# Side-chain changes in a minibinder against a 2'-5' RNA ligase

Target, a 2'-5' RNA ligase from Bacillaceae (possibly one domain of the protein): MIYGIACFPSKTIQDMANTFRKRYDSRYELIPPHLTLMEPFELSPGEEEEAVQTMREIGKSIPPYPLHVYKVDSFHPKENKIFLKVDRHQHLQKLHQDLHQSWLGDRILTQKEFTPHITLCQDLRDDEHFDVLDQLKMTMTEETAYVDRMQLFYQLDNEAWTVYETIHLTGKEERSE

Starting binder, 63 residues: SLEDEIRFTPFNSRKLWQKIKARYTPEELAVFERAYREARRQGLSAREAFLEAYMVLKALREQ

Predicted structure:
């Protein structure tokens, strides 16, 4: 059974992303705007409870963190994907690292380099891809959301994603030293 | 039997799942997954939901 882990940005960022996703993202109907924390992985039926418990233990050590979108960028030529680039906050980095060092990391189906992002457009032809990229670079506004939770998602047989469980980030900030 | 293993042995979801995947087609596995999740939404335990979903698979093959 196929799962993934992500967080949702603020309504402001989701609304901004959806103005472009509706026309240019082939996956617009399958999942809302999100930042992927862990790429798709497989669990056996019943392991979802252990996965949730692992995520809760990790969440206890991670403070809420800012999700700051600051740039429009592209994965071209690897992929025709245009995205909002997200700043690599220390708590976001730690959260991703802890998830991948857990037993869940052994279940990932495809390994990818971690570039924090929110997808706006994908699977466009090169000529349209570059035209849309230029347009989005001119219209994008920097935004910051605060993220205090992550979600465990599962994929339906129609490829849509739905939330299985929400896990809160309840870690405490350490004093600056 | 696999039914007896689900009912009467310690619940090993990973071992049971490998056995299910080895026996059934992708289309049948989609039926299993839907039945499993529905049983979980109804409040059944992981073992109970697994068993209910497996009984659906058996019924498909008995027709």
């Amino acid at each position: 059974m196929i799962y993934g882990i992500a967080c949702f940005p603020s309504k402001t960022i989701q609304d901004m992303a959806n103005t472009f996703r509706k026309r240019y993202d082939s996956r617009y109907e399958l999942i809302p705007p999100h930042l992927t924390l862990m790429e798709p992985f497989e669990l056996s039926p019943g392991e979802e409870e252990e996965a949730v418990q692992t995520m809760r233990e990790i969440g206890k050590s991670i403070p809420p963190y800012p999700l700051h979108v600051y740039k429009v960028d592209s994965f071209h030529p690897k992929e025709n994907k245009i995205f909002l680039k997200v700043d690599r906050h220390q708590h976001l980095q730690k959260l991703h690292q802890d998830l991948h060092q857990s037993w869940l990391g052994d279940r990932i189906l495809t390994q990818k380099e971690f570039t924090p992002h929110i997808t706006l457009c994908q699977d466009l032809r090169d000529d349209e891809h570059f035209d849309v990229l230029d347009q989005l670079k001119m219209t994008m506004t920097e935004e910051t959301a605060y993220v205090d939770r992550m979600q465990l998602f599962y994929q339906l047989d129609n490829e849509a994603w739905t939330v299985y469980e929400t896990i809160h980030l309840t870690g405490k900030e350490e004093r600056s030293e | 039997s696999l039914e007896d293993e689900i009912r009467f042995t310690p619940f090993n979801s990973r071992k049971l799942w490998q056995k299910i995947k080895a026996r059934y087609t992708p289309e049948e596995l989609a039926v299993f997954e839907r039945a499993y999740r529905e049983a979980r939404r109804q409040g059944l335990s992981a073992r109970e939901a697994f068993l209910e979903a497996y009984m659906v698979l058996k019924a498909l093959r008995e027709q």

The site on the target centers on a loop, S44, P45 and G46, which runs into an acidic helical stretch from E47 to E50. R107 lies to one side. On the other are strands bearing M1, Y3, Y154 and Y164, with D157 in a nearby loop. The binder meets this surface with helices 2, 3 and 4.

All structures and binding effects here come from computation, with no experiment behind them. Each design is compared with the template, meaning the best design so far, which at first is the starting binder.

## Helix 3 and its neighbors

The first design is Y36F+R37K, both in helix 3. The binder's Y36 rests against target M1, P45 and E48, and hydrogen bonds to E48 and the G46 backbone. R37 lies on target M1 and Y154 and hydrogen bonds to Y3. Computed binding goes down, and the complex is too uncertain for new contacts to be read. Phenylalanine lacks tyrosine's hydroxyl and lysine lacks arginine's flat guanidinium group, so either change could cost a hydrogen bond.

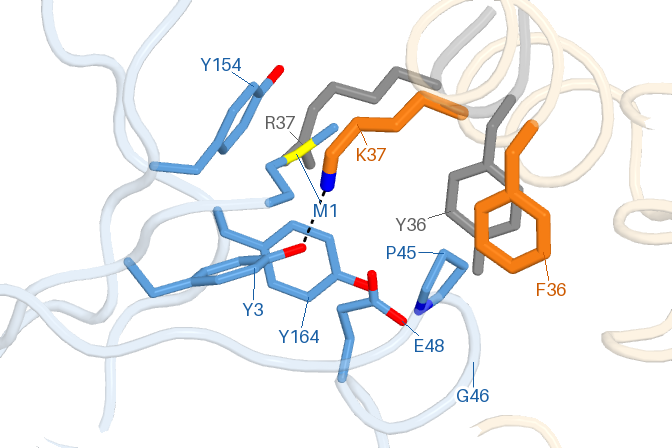
Y36F+R37K near target M1, Y3, P45, G46, E48 and Y154, with old side chains in gray, new ones in orange and target residues in blue. Only one of the repeated predictions is pictured each time, with dashes for its possible hydrogen bonds; some don't hold up in repeat predictions, and the text doesn't count them.

R34Q replaces a helix 3 arginine that forms a salt bridge with target D157. Here computed binding drops, with no dependable placement of the binder. Glutamine can hydrogen bond but has no charge, which suggests that the attraction to D157 matters.

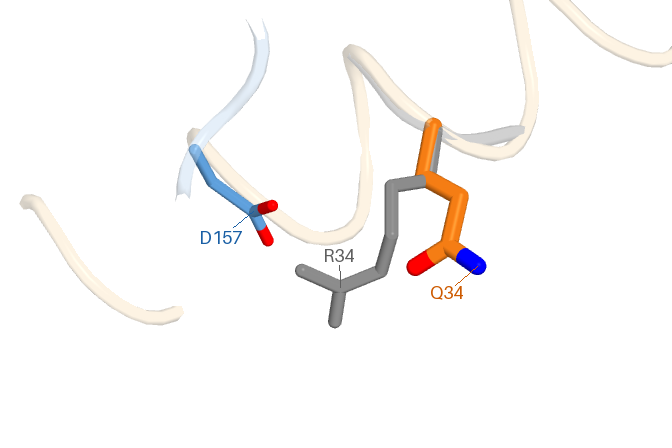
R34Q beside target D157.

Next is R14K+F50Q. In helix 2, R14 lies against target R107 despite their like charges, while F50 in helix 4 sits on target P45. Computed binding falls sharply, and no reliable pose emerges. Aromatic rings stack well on proline, so a polar glutamine at 50 is a plausible cause, though the lysine may contribute.

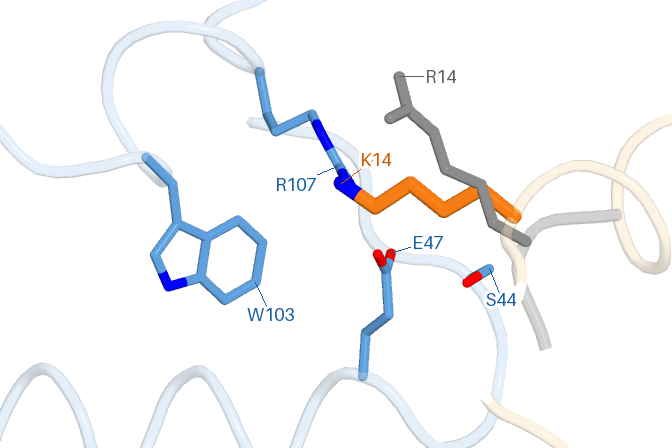
The R14K change, with target S44, E47, W103 and R107.

The binder's R40, in helix 3, pairs with target E48 and E49, and R40L makes it hydrophobic. Computed binding goes down. The new contacts are unresolved, but leucine cannot form salt bridges and probably leaves those carboxylates without a partner.

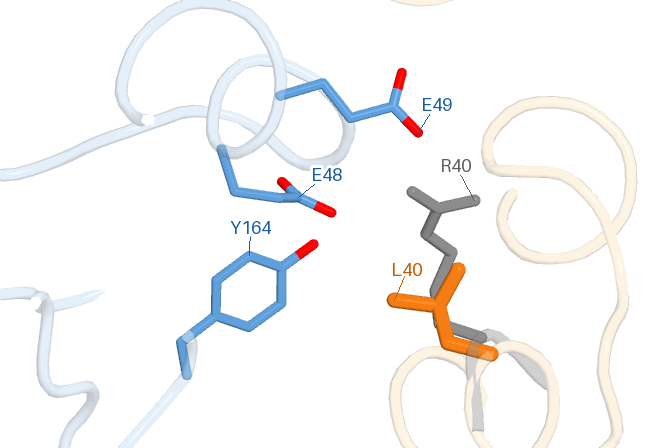
R40L near target E48, E49 and Y164.

W17Y shrinks the helix 2 tryptophan that covers target M1, S44 and P45. The result is a large drop in computed binding, without a trustworthy pose. Being aromatic is apparently not enough here: the broader indole ring may be needed to cover the loop.

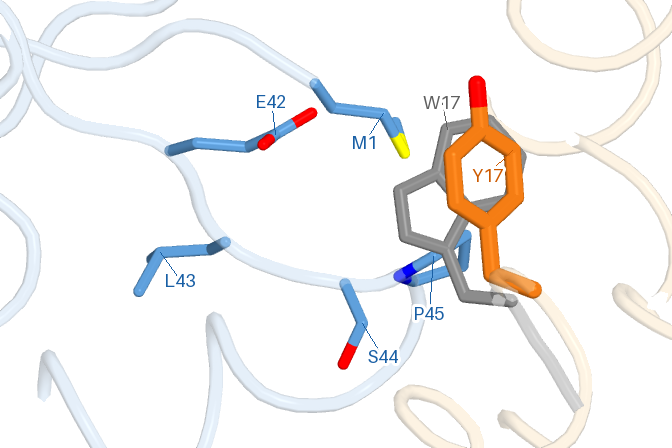
W17Y with target M1, E42, L43, S44 and P45.

In F11Y+A30G+Y36R, the binder's loop residue F11 only grazes target P45, and A30 in helix 3 only grazes D157. Y36 has its contacts with target M1, P45, G46 and E48. Computed binding declines, and the binder's position is unclear. Arginine might seem a good partner for E48, but it gives up the ring that lies on P45. Glycine can also loosen a helix, so the cause remains open.

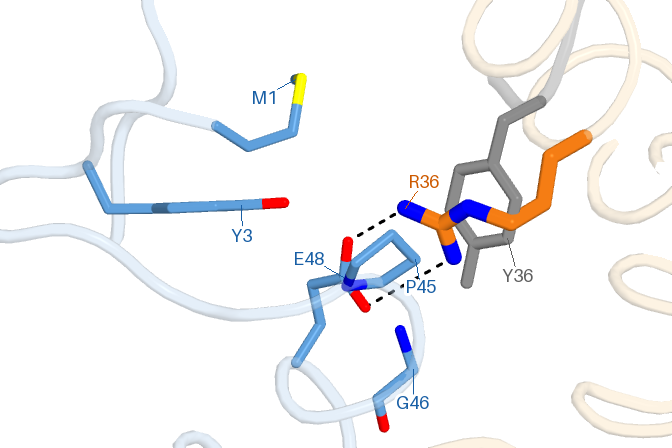
The Y36R change among target M1, Y3, P45, G46 and E48.

Y36H+A46G changes the same tyrosine along with A46, a helix 4 residue at the fringe of target G46 and E49. Computed binding goes down steeply, leaving no credible pose. Histidine is probably too short to reproduce tyrosine's hydrogen bonds, and glycine may weaken helix 4. Every Y36 replacement has done poorly, though always in company with other changes.

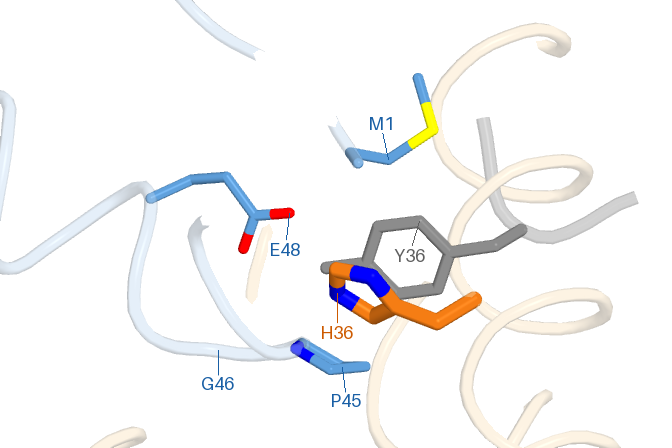
The Y36H change, with target M1, P45, G46 and E48.

R37M+R40K alters two helix 3 arginines: R37, which touches target M1, Y3 and Y154, and R40, which pairs with E48 and E49. Computed binding goes up, and this design becomes the template. M37 gives up the hydrogen bond to Y3 but nestles against target M1, Y154 and Y164. K40 keeps the salt bridge to E49 and lets go of E48. Elsewhere, the binder's R14 gains a salt bridge to E50, R34 settles against D157, and Y36 loses touch with M1. Methionine plausibly suits the methionine and tyrosine patch better than a charged group does, while lysine preserves the charge that leucine removed. The separate contributions are unknown.

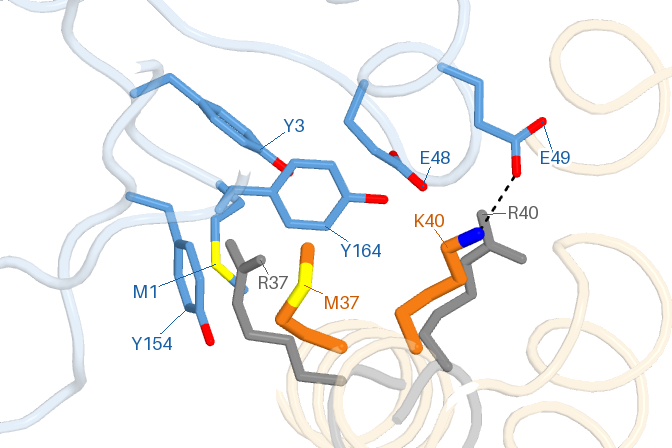
R37M+R40K against target M1, Y3, E48, E49, Y154 and Y164.

## Helix 2 and the surface around target P45

S13T+M37Q combines a change at S13, which in this template just brushes target P45, G46 and E47, with one at M37, on target M1, Y154 and Y164. Computed binding goes down a long way, and the pose is unreliable. Glutamine is about methionine's size but polar, so the result fits a preference for a nonpolar residue at 37. Threonine's branch could also be awkward in helix 2.

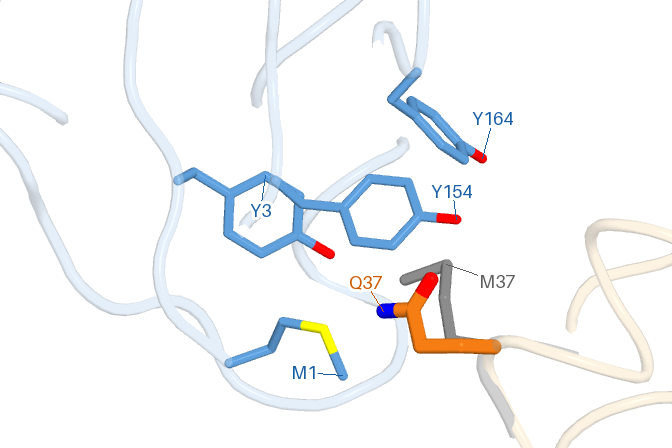
The M37Q change, with target M1, Y3, Y154 and Y164.

R14Y+W17Y puts two tyrosines into helix 2. R14 now forms salt bridges with target E47 and E50, still close to R107, and W17 rests on S44 and P45. Computed binding drops heavily, with no clear docking arrangement. W17Y did as much alone, so R14Y is hard to judge, although it necessarily removes the charge facing those glutamates.

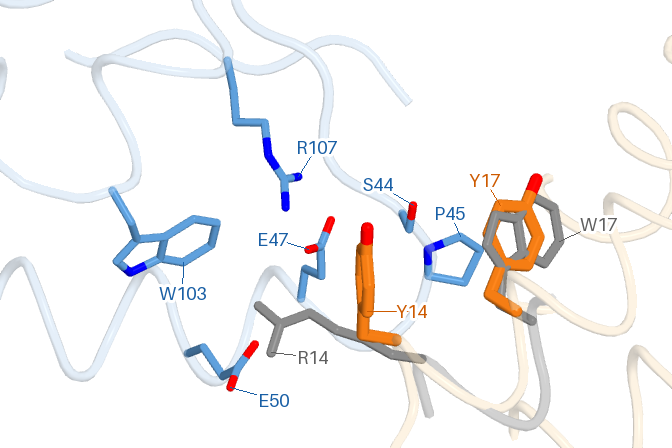
R14Y+W17Y near target S44, P45, E47, E50, W103 and R107.

S13P changes only the serine that skims target P45, G46 and E47. Computed binding is lower, and the model cannot place the binder with confidence. Proline has no backbone NH and restricts the chain, so it may disturb how helix 2 meets the target loop.

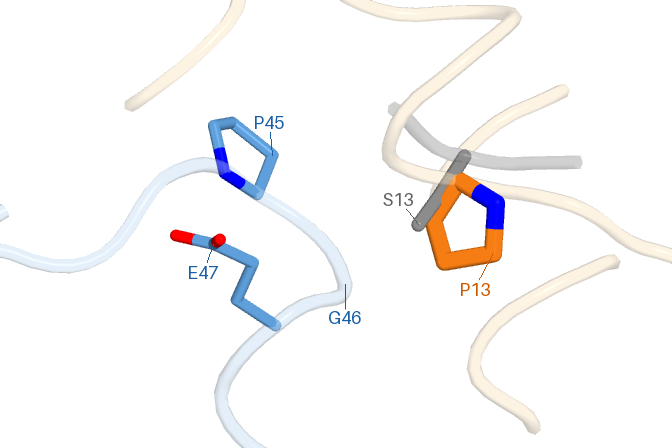
S13P beside target P45, G46 and E47.

S13Y+W17N enlarges that lightly touching serine and shrinks the tryptophan on target S44 and P45. A large fall in computed binding follows, again without usable contacts. Asparagine offers far less covering surface than tryptophan, and tyrosine may not fit so close to the loop.

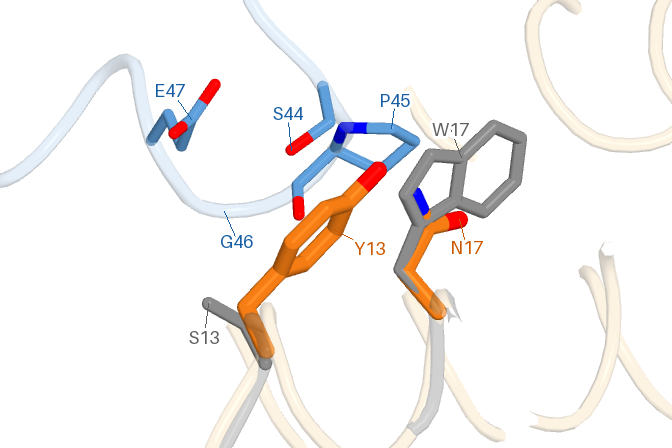
S13Y+W17N with target S44, P45, G46 and E47.

F32M+K40L+F50W changes the two binder phenylalanines that flank target P45, from helices 3 and 4, plus the lysine paired with target E49. Computed binding goes down sharply, and no firm pose results. Leucine at 40 was already unfavorable on the starting binder. Losing the ring at 32 or crowding position 50 could add to that, but this design cannot tell us.

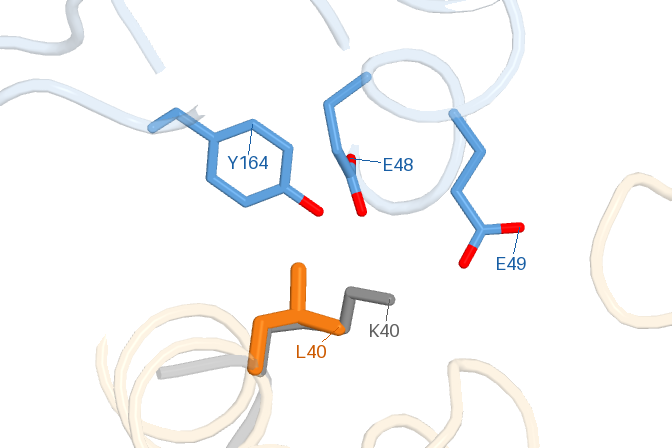
The K40L change near target E48, E49 and Y164.

F50Y adds a hydroxyl to the helix 4 ring lying on target P45. Computed binding rises, making this the new template. Y50 stays on the proline and also hydrogen bonds to its backbone. As this is the only change, the gain belongs to it, probably because the hydroxyl reaches the proline's carbonyl with no loss of packing. The glutamine and tryptophan tried earlier lack that ring and hydroxyl combination.

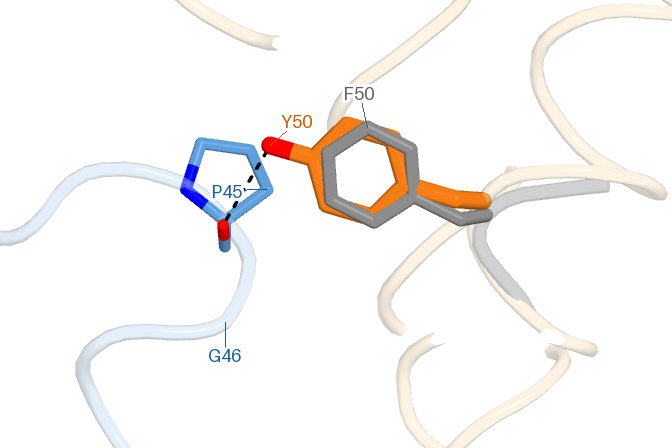
F50Y with target P45 and G46.

## The rim, around target E49 and the strand tyrosines

In F11W+A46S, the binder's F11 has no persistent target contact, and A46 is only just in reach of target E49. Computed binding goes down. W11 remains out of steady contact, while S46 hydrogen bonds to E49 and K40 stops packing against that glutamate. The serine may be competing with the lysine for E49. Either way, a new hydrogen bond does not guarantee a better design.

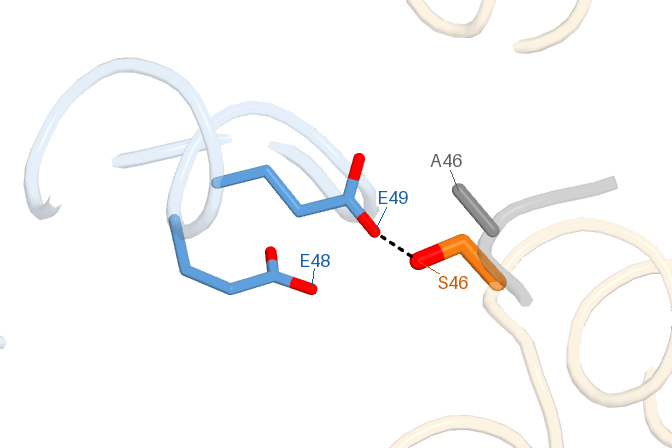
The A46S change beside target E48 and E49.

S13P is now made on the template containing Y50, where the serine still lightly touches target P45, G46 and E47. This time computed binding falls steeply. The binder docks differently, with P13 against target M1, Y154 and Y164. Those contacts belong to another arrangement, and suggest that proline fits the original one poorly.

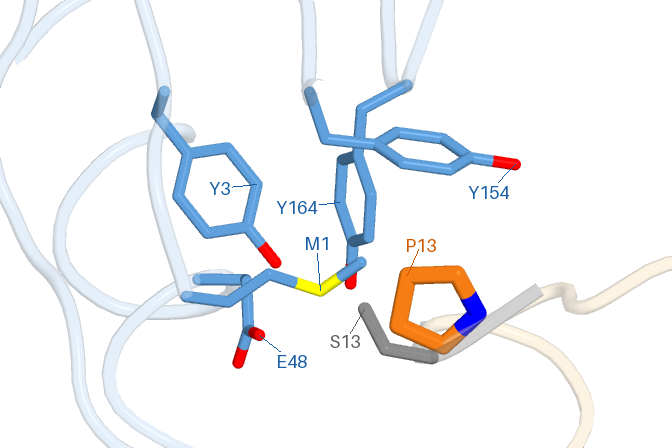
S13P with target M1, Y3, E48, Y154 and Y164.

F11W+A30K+R41L changes two residues with no steady target contact, F11 and A30, and the helix 3 arginine R41, which hydrogen bonds to target Y154. Computed binding goes up, and all three changes enter the template. L41 lies on target Y164, while W11 and K30 make no lasting contact. The binder's Y36 regains M1 and M37 reaches Y3, although E33 loses a hydrogen bond to the M1 backbone. Leucine extending the nonpolar patch beside M37 is the most direct explanation, but indirect effects from the other two cannot be excluded.

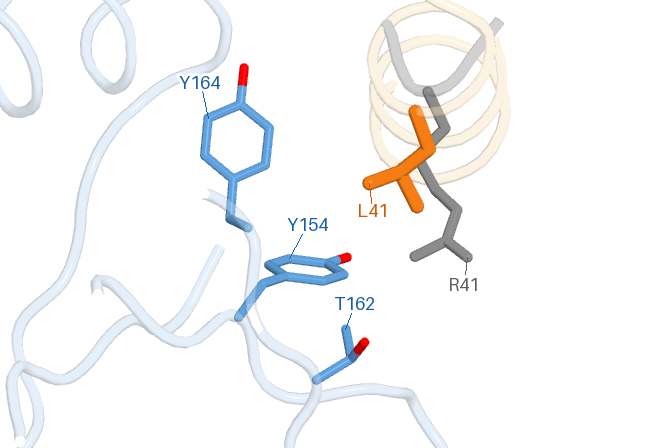
The R41L change near target Y154, T162 and Y164.

Q18D+A46S pairs a helix 2 glutamine that has no regular target contact with A46, which now sits against target E49 and hydrogen bonds to it through the backbone. Computed binding drops a long way, and the pose becomes uncertain. Serine may upset the close fit at E49, and aspartate adds negative charge to a binder facing an acidic site.

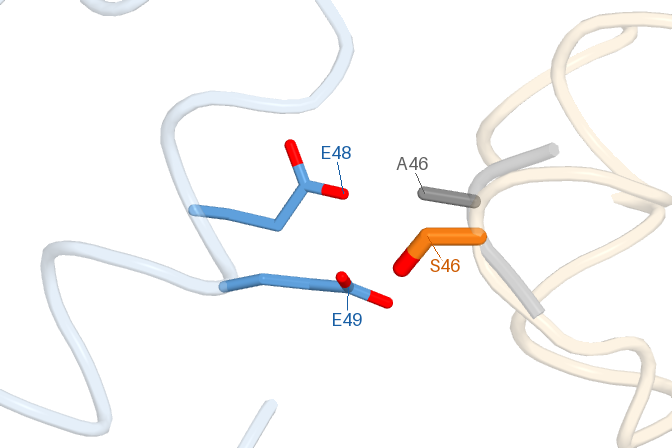
The A46S change, with target E48 and E49.

S13P+A46S changes the serine, now resting on target G46, and the alanine against E49. Again computed binding goes down sharply. The binder moves to a different pose, with P13 on target Y154 and Y164, and S46 touching M1 and hydrogen bonding to its backbone. The shift resembles the one seen with S13P alone, so the proline may be enough to explain it.

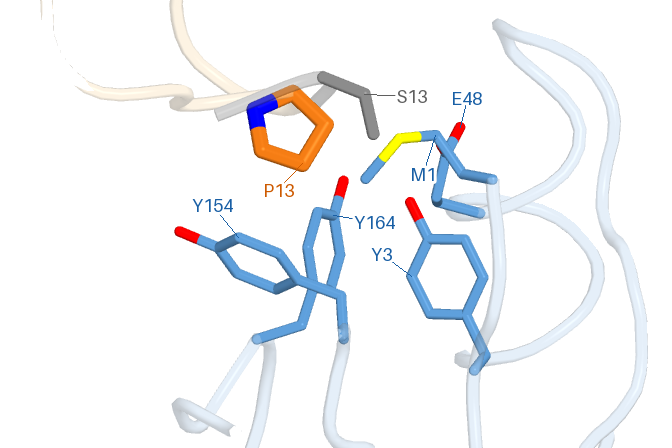
The S13P change among target M1, Y3, E48, Y154 and Y164.

## The whole interface

The best design overall carries F11W+A30K+R37M+R40K+R41L+F50Y. Its computed binding is far above that of the starting binder, and its interface is predicted with confidence.

Final binder: SLEDEIRFTPWNSRKLWQKIKARYTPEELKVFERAYMEAKLQGLSAREAYLEAYMVLKALREQ

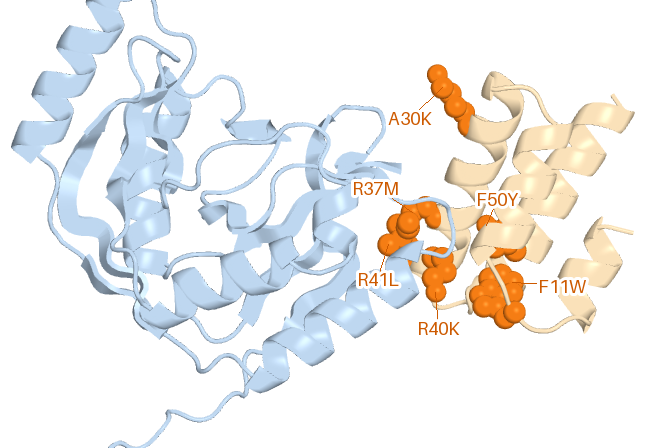
The whole final complex, with the target in pale blue, the binder in pale orange and side chains that differ from the start as orange spheres.

The predictions favor a set of aromatic binder residues around target P45: W17, F32, Y36 and Y50. Single changes support tryptophan over tyrosine at 17, and tyrosine over phenylalanine at 50. Y36 adds hydrogen bonds to target G46 and E48, though the case for it and for F32 rests on contacts and combined changes.

Against the target's strands, the predictions favor nonpolar side chains, with M37 on M1, Y3, Y154 and Y164, and L41 on Y164. At the acidic edges they favor positive charge: R34 for target D157, K40 for E49 and, less directly tested, R14 for E47 and E50. W11 and K30 are carried along with no demonstrated role.

The changes to avoid, on these predictions, are proline at 13, a smaller residue at 17, and loss of charge at 34 or 40. Lysine or glutamine at 37 and glycine or serine at 46 appear only in combined designs whose computed binding goes down, so methionine at 37 and alanine at 46 are the safer choices.